# Side-chain preferences of a minibinder against a bacterial CENP-V/GFA domain

The surface covered by this minibinder is a patch of loops and strands, bordered by a little helix, on a bacterial CENP-V/GFA domain-containing protein. The 89-residue binder lays its third and fourth helices across it. All structures and outcomes described here are predictions of a structural model, plausible but untested by experiment.

Target sequence: MAKTETNRGACLCGAVSYQVLGPLRPVVACHCNQCRRASGHHVAATSANRGDLRITGEDAITWFTSSPGIRRGFCRFCGSNLFWDNQARPSVSIMSGTLDRPTNLTLIGHIHTASKGDYYEIADGLPSHPHDDHSLTS

Starting binder: MKSAREERKEALRKAIELVERMLNGEEVTEEELEEFLNLKVDDKDVEIAKARVAELYERYFKEGRKDPGEEGIDALQRFLNFLRFLLSQ

The patch comprises the target's loop from C11 to V16, with F77, R76 and A60 toward one end and R8, S17, D100 and R101 toward the other. Each mutant is made from the best design so far, called the incumbent, and is compared with it. Swaps always refer to the binder and are carried forward only where stated.

## 1. I48M and F82I

Binder I48, on helix 3, rests against target A15, A60 and F77, while F82, on helix 4, covers target C13, A15 and F77. The predicted effect of swapping both is strongly unfavorable to binding. The mutant cannot be placed reliably on the target. Both replacements are hydrophobic, which suggests that shape matters here, although neither swap can be singled out.

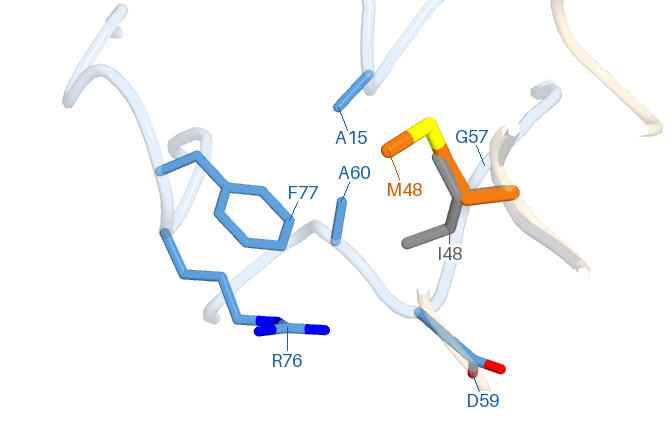
I48M laid onto the earlier design's pose near target A15, A60 and F77, with the old side chain in gray, the new one in orange and target residues in blue. Only one of the repeated predictions is pictured each time, with dashes for its possible hydrogen bonds; the text counts only contacts that most of the models share.

## 2. D45E and I48V

On helix 3, D45 forms a salt bridge with target R76 and touches F77, a partner it shares with binder I48. As a variant of the incumbent, this mutant is predicted to be a weaker binder. E45 keeps the aspartate's contacts, but V48 reaches only target A15. The shorter side chain at 48 is a plausible cause, though it is not tested alone.

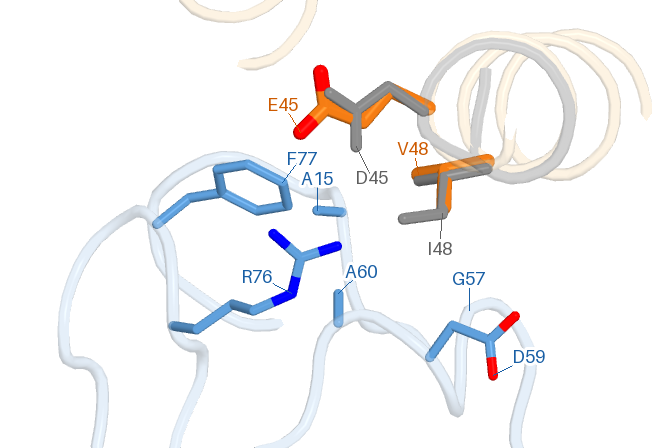
I48V and D45E beside target A15, A60, R76 and F77.

## 3. I48E and R78M

The nonpolar I48 is swapped together with R78, a helix 4 residue that hydrogen-bonds to the backbone of target C11 and L12 and leans on L12. Modelled affinity shows a steep decline from the incumbent. No dependable bound arrangement emerges. Either swap could be responsible: glutamate brings charge to a nonpolar spot, and methionine cannot donate arginine's hydrogen bonds.

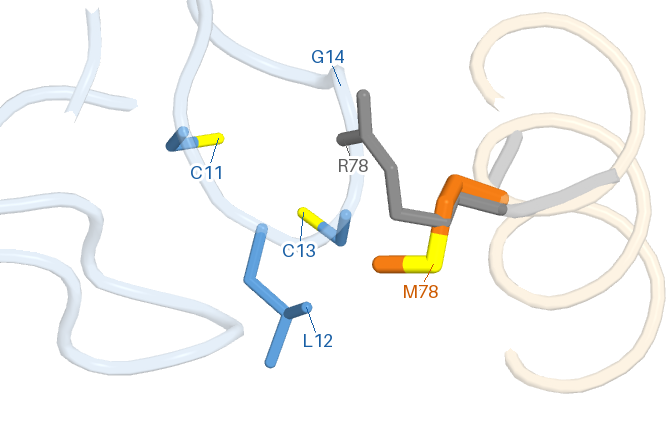
R78M laid onto the earlier design's pose, next to target C11, L12, C13 and G14.

## 4. F79Y

The ring of F79, on helix 4, lies against target G14. Computed affinity following F79Y turns out much lower, and the binder's position becomes uncertain. Because glycine lets a ring come close to the backbone, there may be no room for even an added hydroxyl.

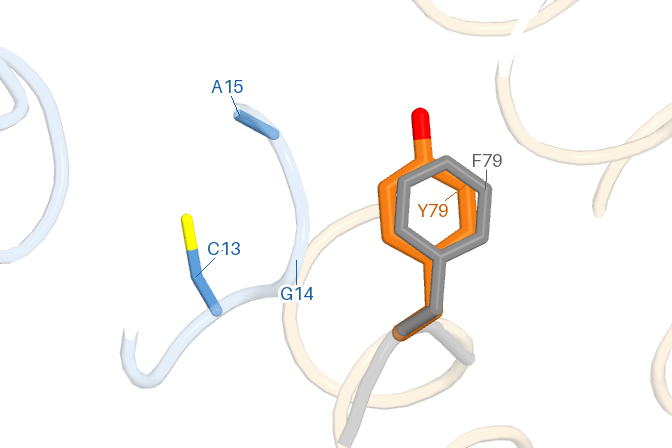
F79Y beside target C13, G14 and A15.

## 5. F79H

The same ring over target G14 is now exchanged for histidine. The predicted effect on binding is unfavorable. H79 hydrogen-bonds to the backbone of target C13 but gives up the packing on G14. Elsewhere, binder L86 leaves target F77, while binder I48 and E71 gain packing on target D59 and R101, respectively. A polar bond apparently does not make up for a close-fitting phenyl ring.

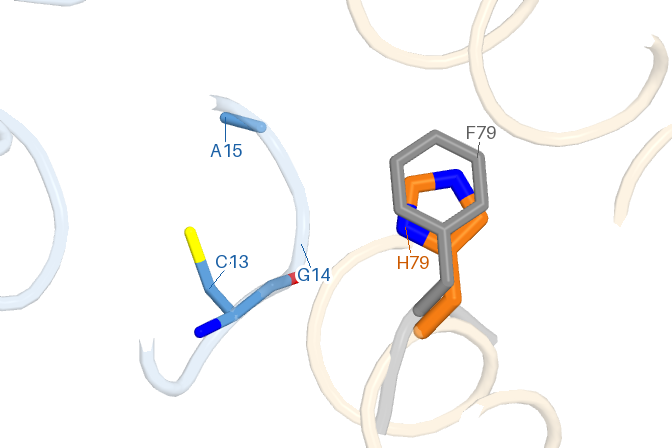
F79H with target C13, G14 and A15.

## 6. R59H

Binder R59, on helix 3, forms a salt bridge with target D100 but also presses against the like-charged target R8. With histidine there, the mutant is expected to bind more strongly, and it becomes the incumbent. H59 still touches R8, although the salt bridge is gone and binder I48 loses target A60. Relief of repulsion by a mostly neutral side chain probably outweighs these losses.

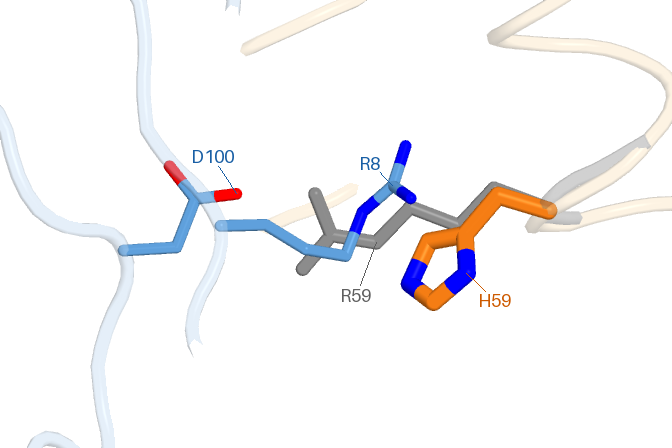
R59H with target R8 and D100.

## 7. F82I and L86M

On helix 4, F82 covers target C13, A15 and F77, and L86 also meets F77. Predicted affinity falls far below the incumbent's, and the model settles on no trustworthy complex. The recurrence of F82I from mutant 1 casts suspicion on the loss of the ring, but again a second swap is involved.

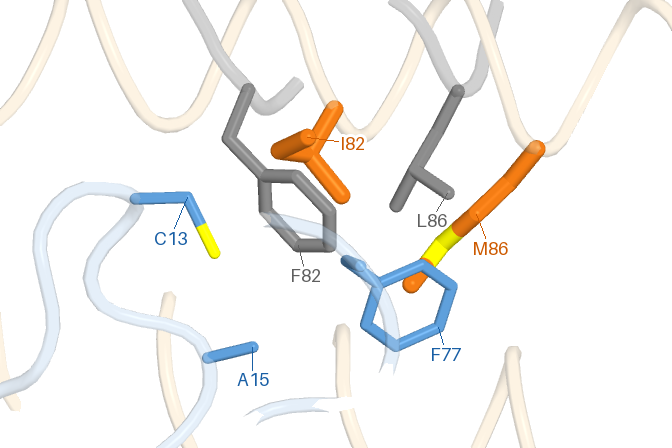
F82I and L86M near target C13, A15 and F77.

## 8. E47A

E47 sits on helix 3 without any persistent contact with the target. Computed affinity following E47A is essentially unchanged, so the incumbent stays. Alanine makes no lasting contact either, which suggests that this position contributes little to the interface.

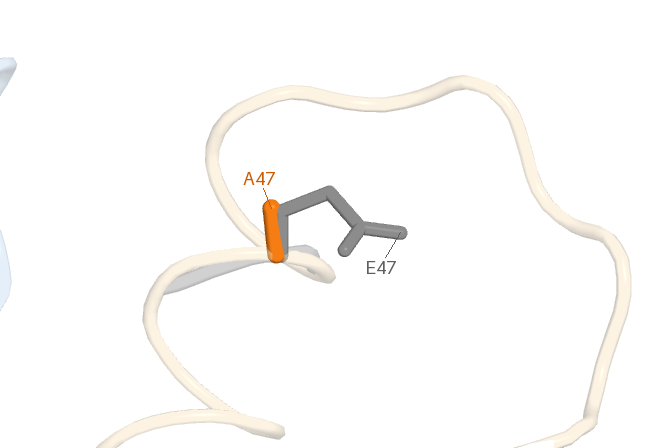
E47A, with no target residue near enough to be drawn.

## 9. R52N and E63D

In the incumbent, R52 on helix 3 hydrogen-bonds to the backbone of target G14, touches S17 and lies near the positive R8. Binder E63, in a loop, has no regular target partner. The pair of swaps is predicted to favor binding, and both are carried forward.

N52 hydrogen-bonds to target S17 and the backbone of A15, while D63 stays uninvolved. Binder I48 regains target A60, H59 bonds to target Q19, and E55 trades its bond to target S17 for packing on R8. Removing another positive charge near R8 is a likely explanation, although R52N is not isolated.

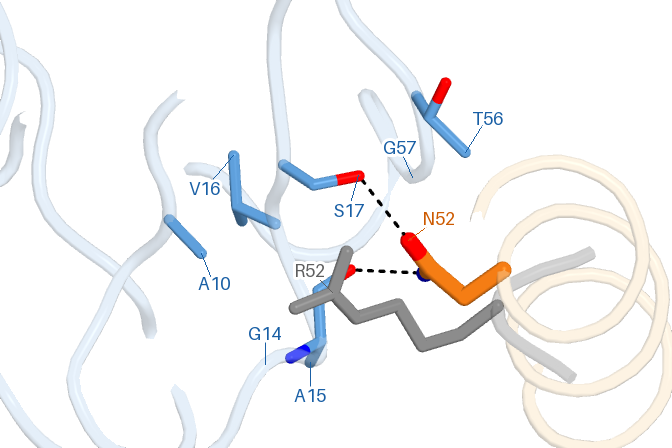
R52N among target G14, A15, V16 and S17.

## 10. A49V and F85W

A49, on helix 3, has no stable contact with the target, and F85, on helix 4, only grazes target F77. The double mutant is modelled as a stronger binder and replaces the incumbent. W85 now packs against F77, as does binder D45, while V49 still has no lasting partner. The larger indole plausibly closes a gap, but an indirect contribution from valine cannot be excluded.

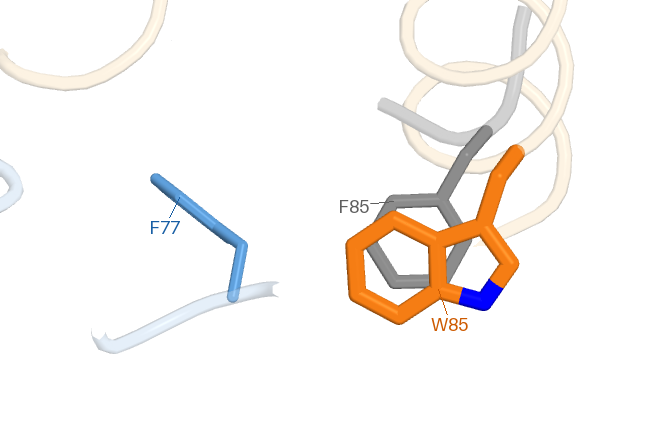
F85W beside target F77.

## 11. H59Y and R78I

Binder H59 rests on target R8, and R78 holds the backbone of target C11 and L12. Expected affinity declines sharply from the incumbent. Y59 touches target R8 and Q19, whereas I78 merely rests on target C13. Binder N52 picks up target T56, and E70 loses a salt bridge to target R101. The missing backbone bonds seem the likeliest cost, though the tyrosine may contribute.

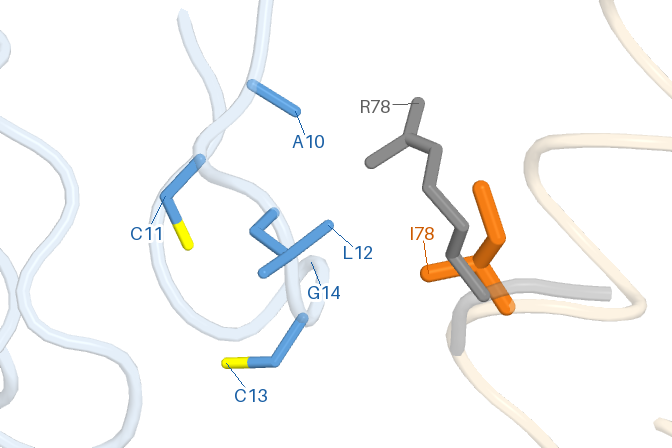
R78I beside target C11, L12, C13 and G14.

## 12. E55Q and F82M

E55, on helix 3, lies along target R8 in a salt bridge, and F82 spans target C13, A15 and F77. Predicted affinity after these swaps turns out much lower. Q55 only brushes the target, and M82 no longer reaches F77. Binder H59 gains a hydrogen bond to R8, but Y60 and E70 lose their links to target D100 and R101. Loss of the charge pair and of the ring may both matter.

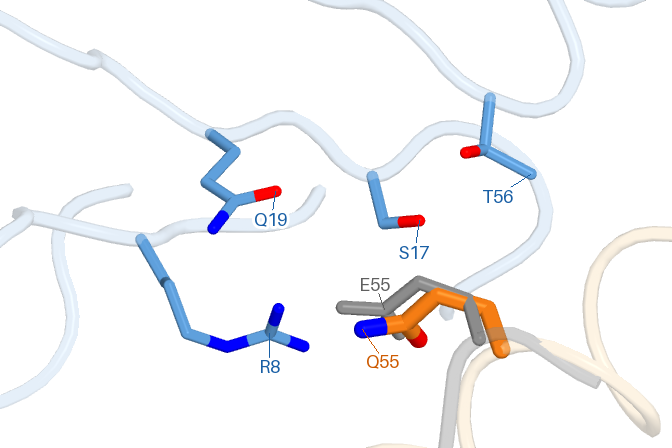
E55Q near target R8, S17, Q19 and T56.

## 13. F82V

Here F82, the ring over target C13, A15 and F77, is swapped alone. The computed verdict on binding is strongly unfavorable, with no reliable placement of the binder. Valine is probably too small to span these residues. This result isolates the importance of position 82, which the earlier paired swaps could only suggest.

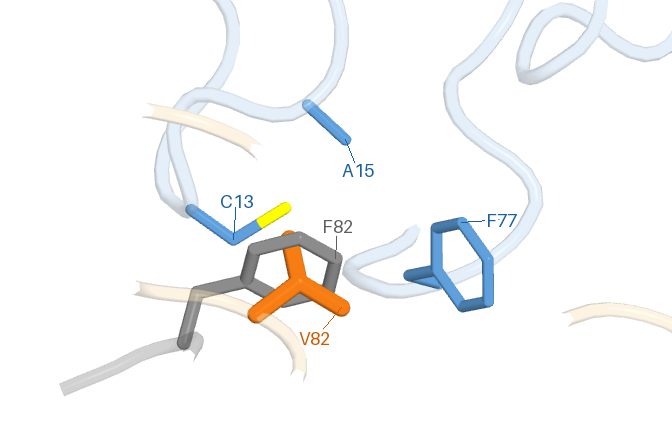
F82V with target C13, A15 and F77.

## 14. Y60Q and R78I

Y60, on helix 3, hydrogen-bonds to target D100, and R78 to the backbone of target C11 and L12. The mutant is predicted to be a far weaker binder than the incumbent. Q60 has no steady partner, and I78 again touches only target C13. Binder E55 also loses its packing on target R8, and E70 its bridge to target R101. The lost polar links probably account for the result, but their shares cannot be separated.

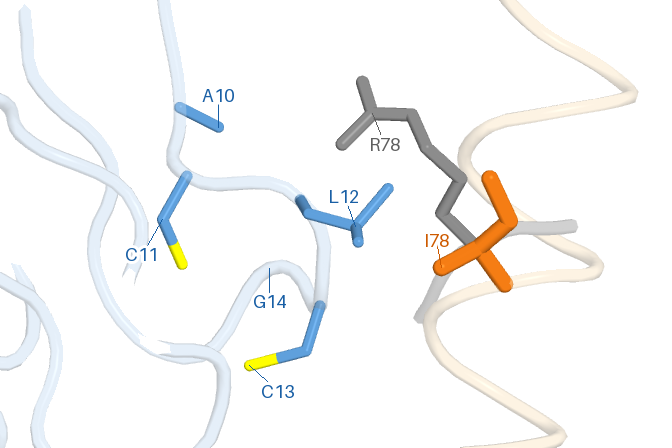
R78I near target A10 through G14.

## 15. D45I

Binder D45 pairs with target R76 and touches F77. Modelled affinity for D45I shows a decline from the incumbent. Isoleucine retains the F77 contact but cannot form the salt bridge, and binder W85 comes away from F77. The negative charge thus appears more useful here than extra hydrophobic surface.

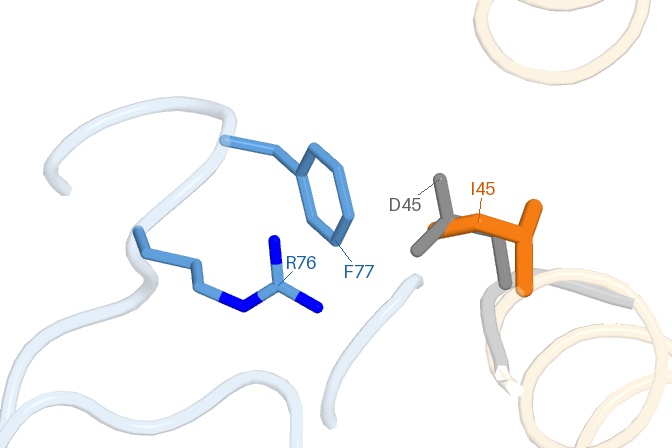
D45I beside target R76 and F77.

## 16. K2L and E31S

Neither K2, in a binder loop, nor E31, on helix 2, keeps contact with the target. Predicted affinity following the swaps turns out about the same, and they are not retained. The new residues also stay off the interface, which presumably explains the lack of effect.

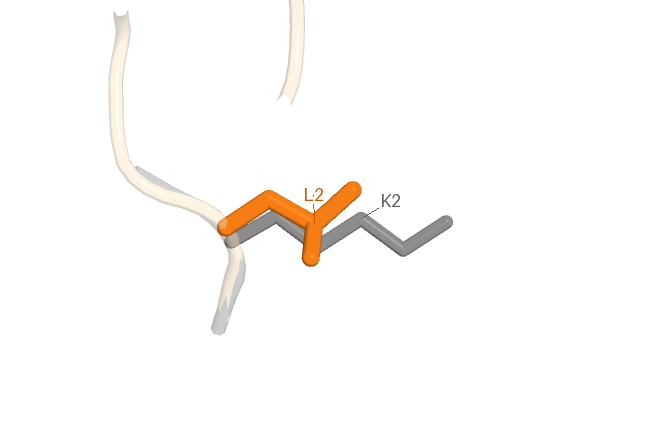
K2L, with no target residue close enough to show.

## 17. E55L and E70D

Both glutamates form salt bridges, E55 with target R8 and E70, on helix 4, with target R101. The expected effect of replacing them is unfavorable to binding. L55 touches target T56 instead, and D70 finds no consistent partner. Binder Y60 and E71 also lose hydrogen bonds to target D100 and the R101 backbone. Leucine lacks the charge and aspartate may lack the reach, so either could be the cause.

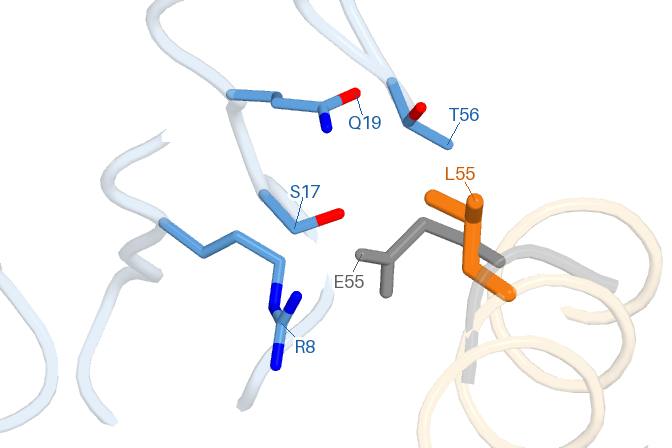
E55L near target R8, S17, Q19 and T56.

## 18. F79W and F82Y

These swaps enlarge the helix 4 rings that lie on target G14 and on target C13, A15 and F77. The mutant is computed to bind far more weakly than the incumbent, and its bound position is unresolved. Crowding or added polarity could be at fault, in keeping with the other swaps at these positions, although the two effects cannot be told apart.

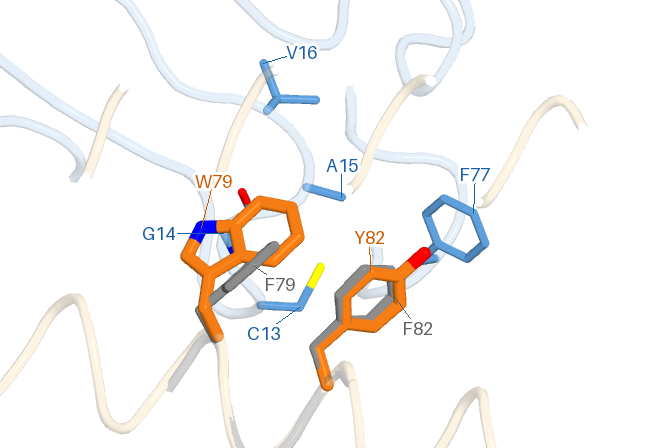
F82Y and F79W laid onto the earlier design's pose, near target C13, G14, A15 and F77.

## 19. I48H

In the incumbent, binder I48 nestles against target A15, D59 and A60. Predicted affinity drops steeply with histidine in its place. H48 nevertheless hydrogen-bonds to target D59 and the A15 backbone, and touches A15, G57 and A60, so its own contacts do not explain the drop. The polar ring may be costly to bury or may shift the binder: D45 loses its packing on target F77, N52 its bond to target S17, and E71 its bond to the backbone of target R101.

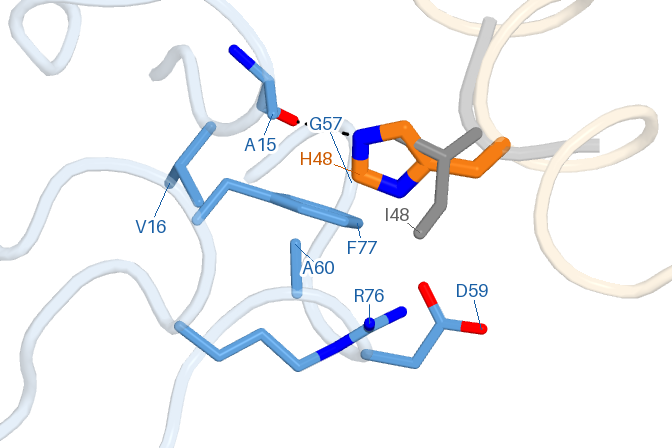
I48H among target A15, G57, D59 and A60.

## The resulting design and what the target favors

The best design overall is mutant 10, which carries A49V, R52N, R59H, E63D and F85W. It is predicted to bind far better than the starting design, and its interface is modelled with confidence.

Final binder: MKSAREERKEALRKAIELVERMLNGEEVTEEELEEFLNLKVDDKDVEIVKANVAELYEHYFKDGRKDPGEEGIDALQRFLNFLRWLLSQ

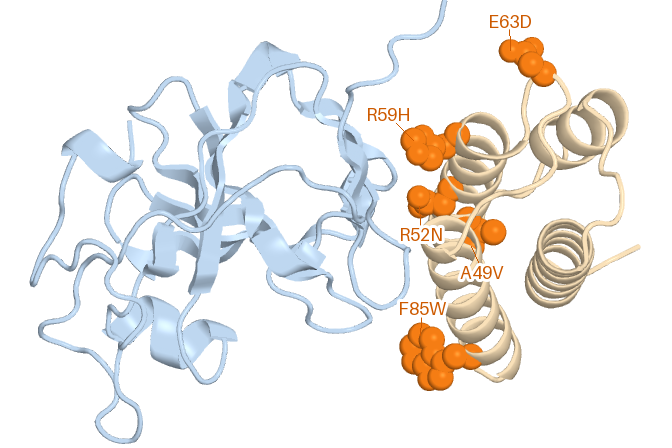
The final complex, with the target in pale blue, the binder in pale orange and side chains that differ from the start as orange spheres.

At the core of the interface, the predictions favor nonpolar side chains of particular shapes: phenylalanine at binder position 79 over target G14, phenylalanine at 82 across target C13, A15 and F77, and isoleucine at 48 against target A15 and A60. Single swaps support each of these. Paired swaps suggest, less firmly, tryptophan at 85 against target F77, arginine at 78 for the backbone of target C11 and L12, and asparagine at 52 for target S17 and the A15 backbone.

Around that core, they favor acidic residues facing the target's arginines, with binder D45 opposite R76, E55 opposite R8, and E70 and E71 opposite R101, although only D45 is tested alone. Histidine is preferred to arginine at binder position 59, and Y60 supplies a hydrogen bond to target D100.

The predictions argue against placing positive charge near target R8, resizing the binder's rings at 79 and 82, or removing its polar anchors. They also argue against trading core packing for hydrogen bonds, since histidine at either 48 or 79 makes new bonds yet lowers the expected affinity.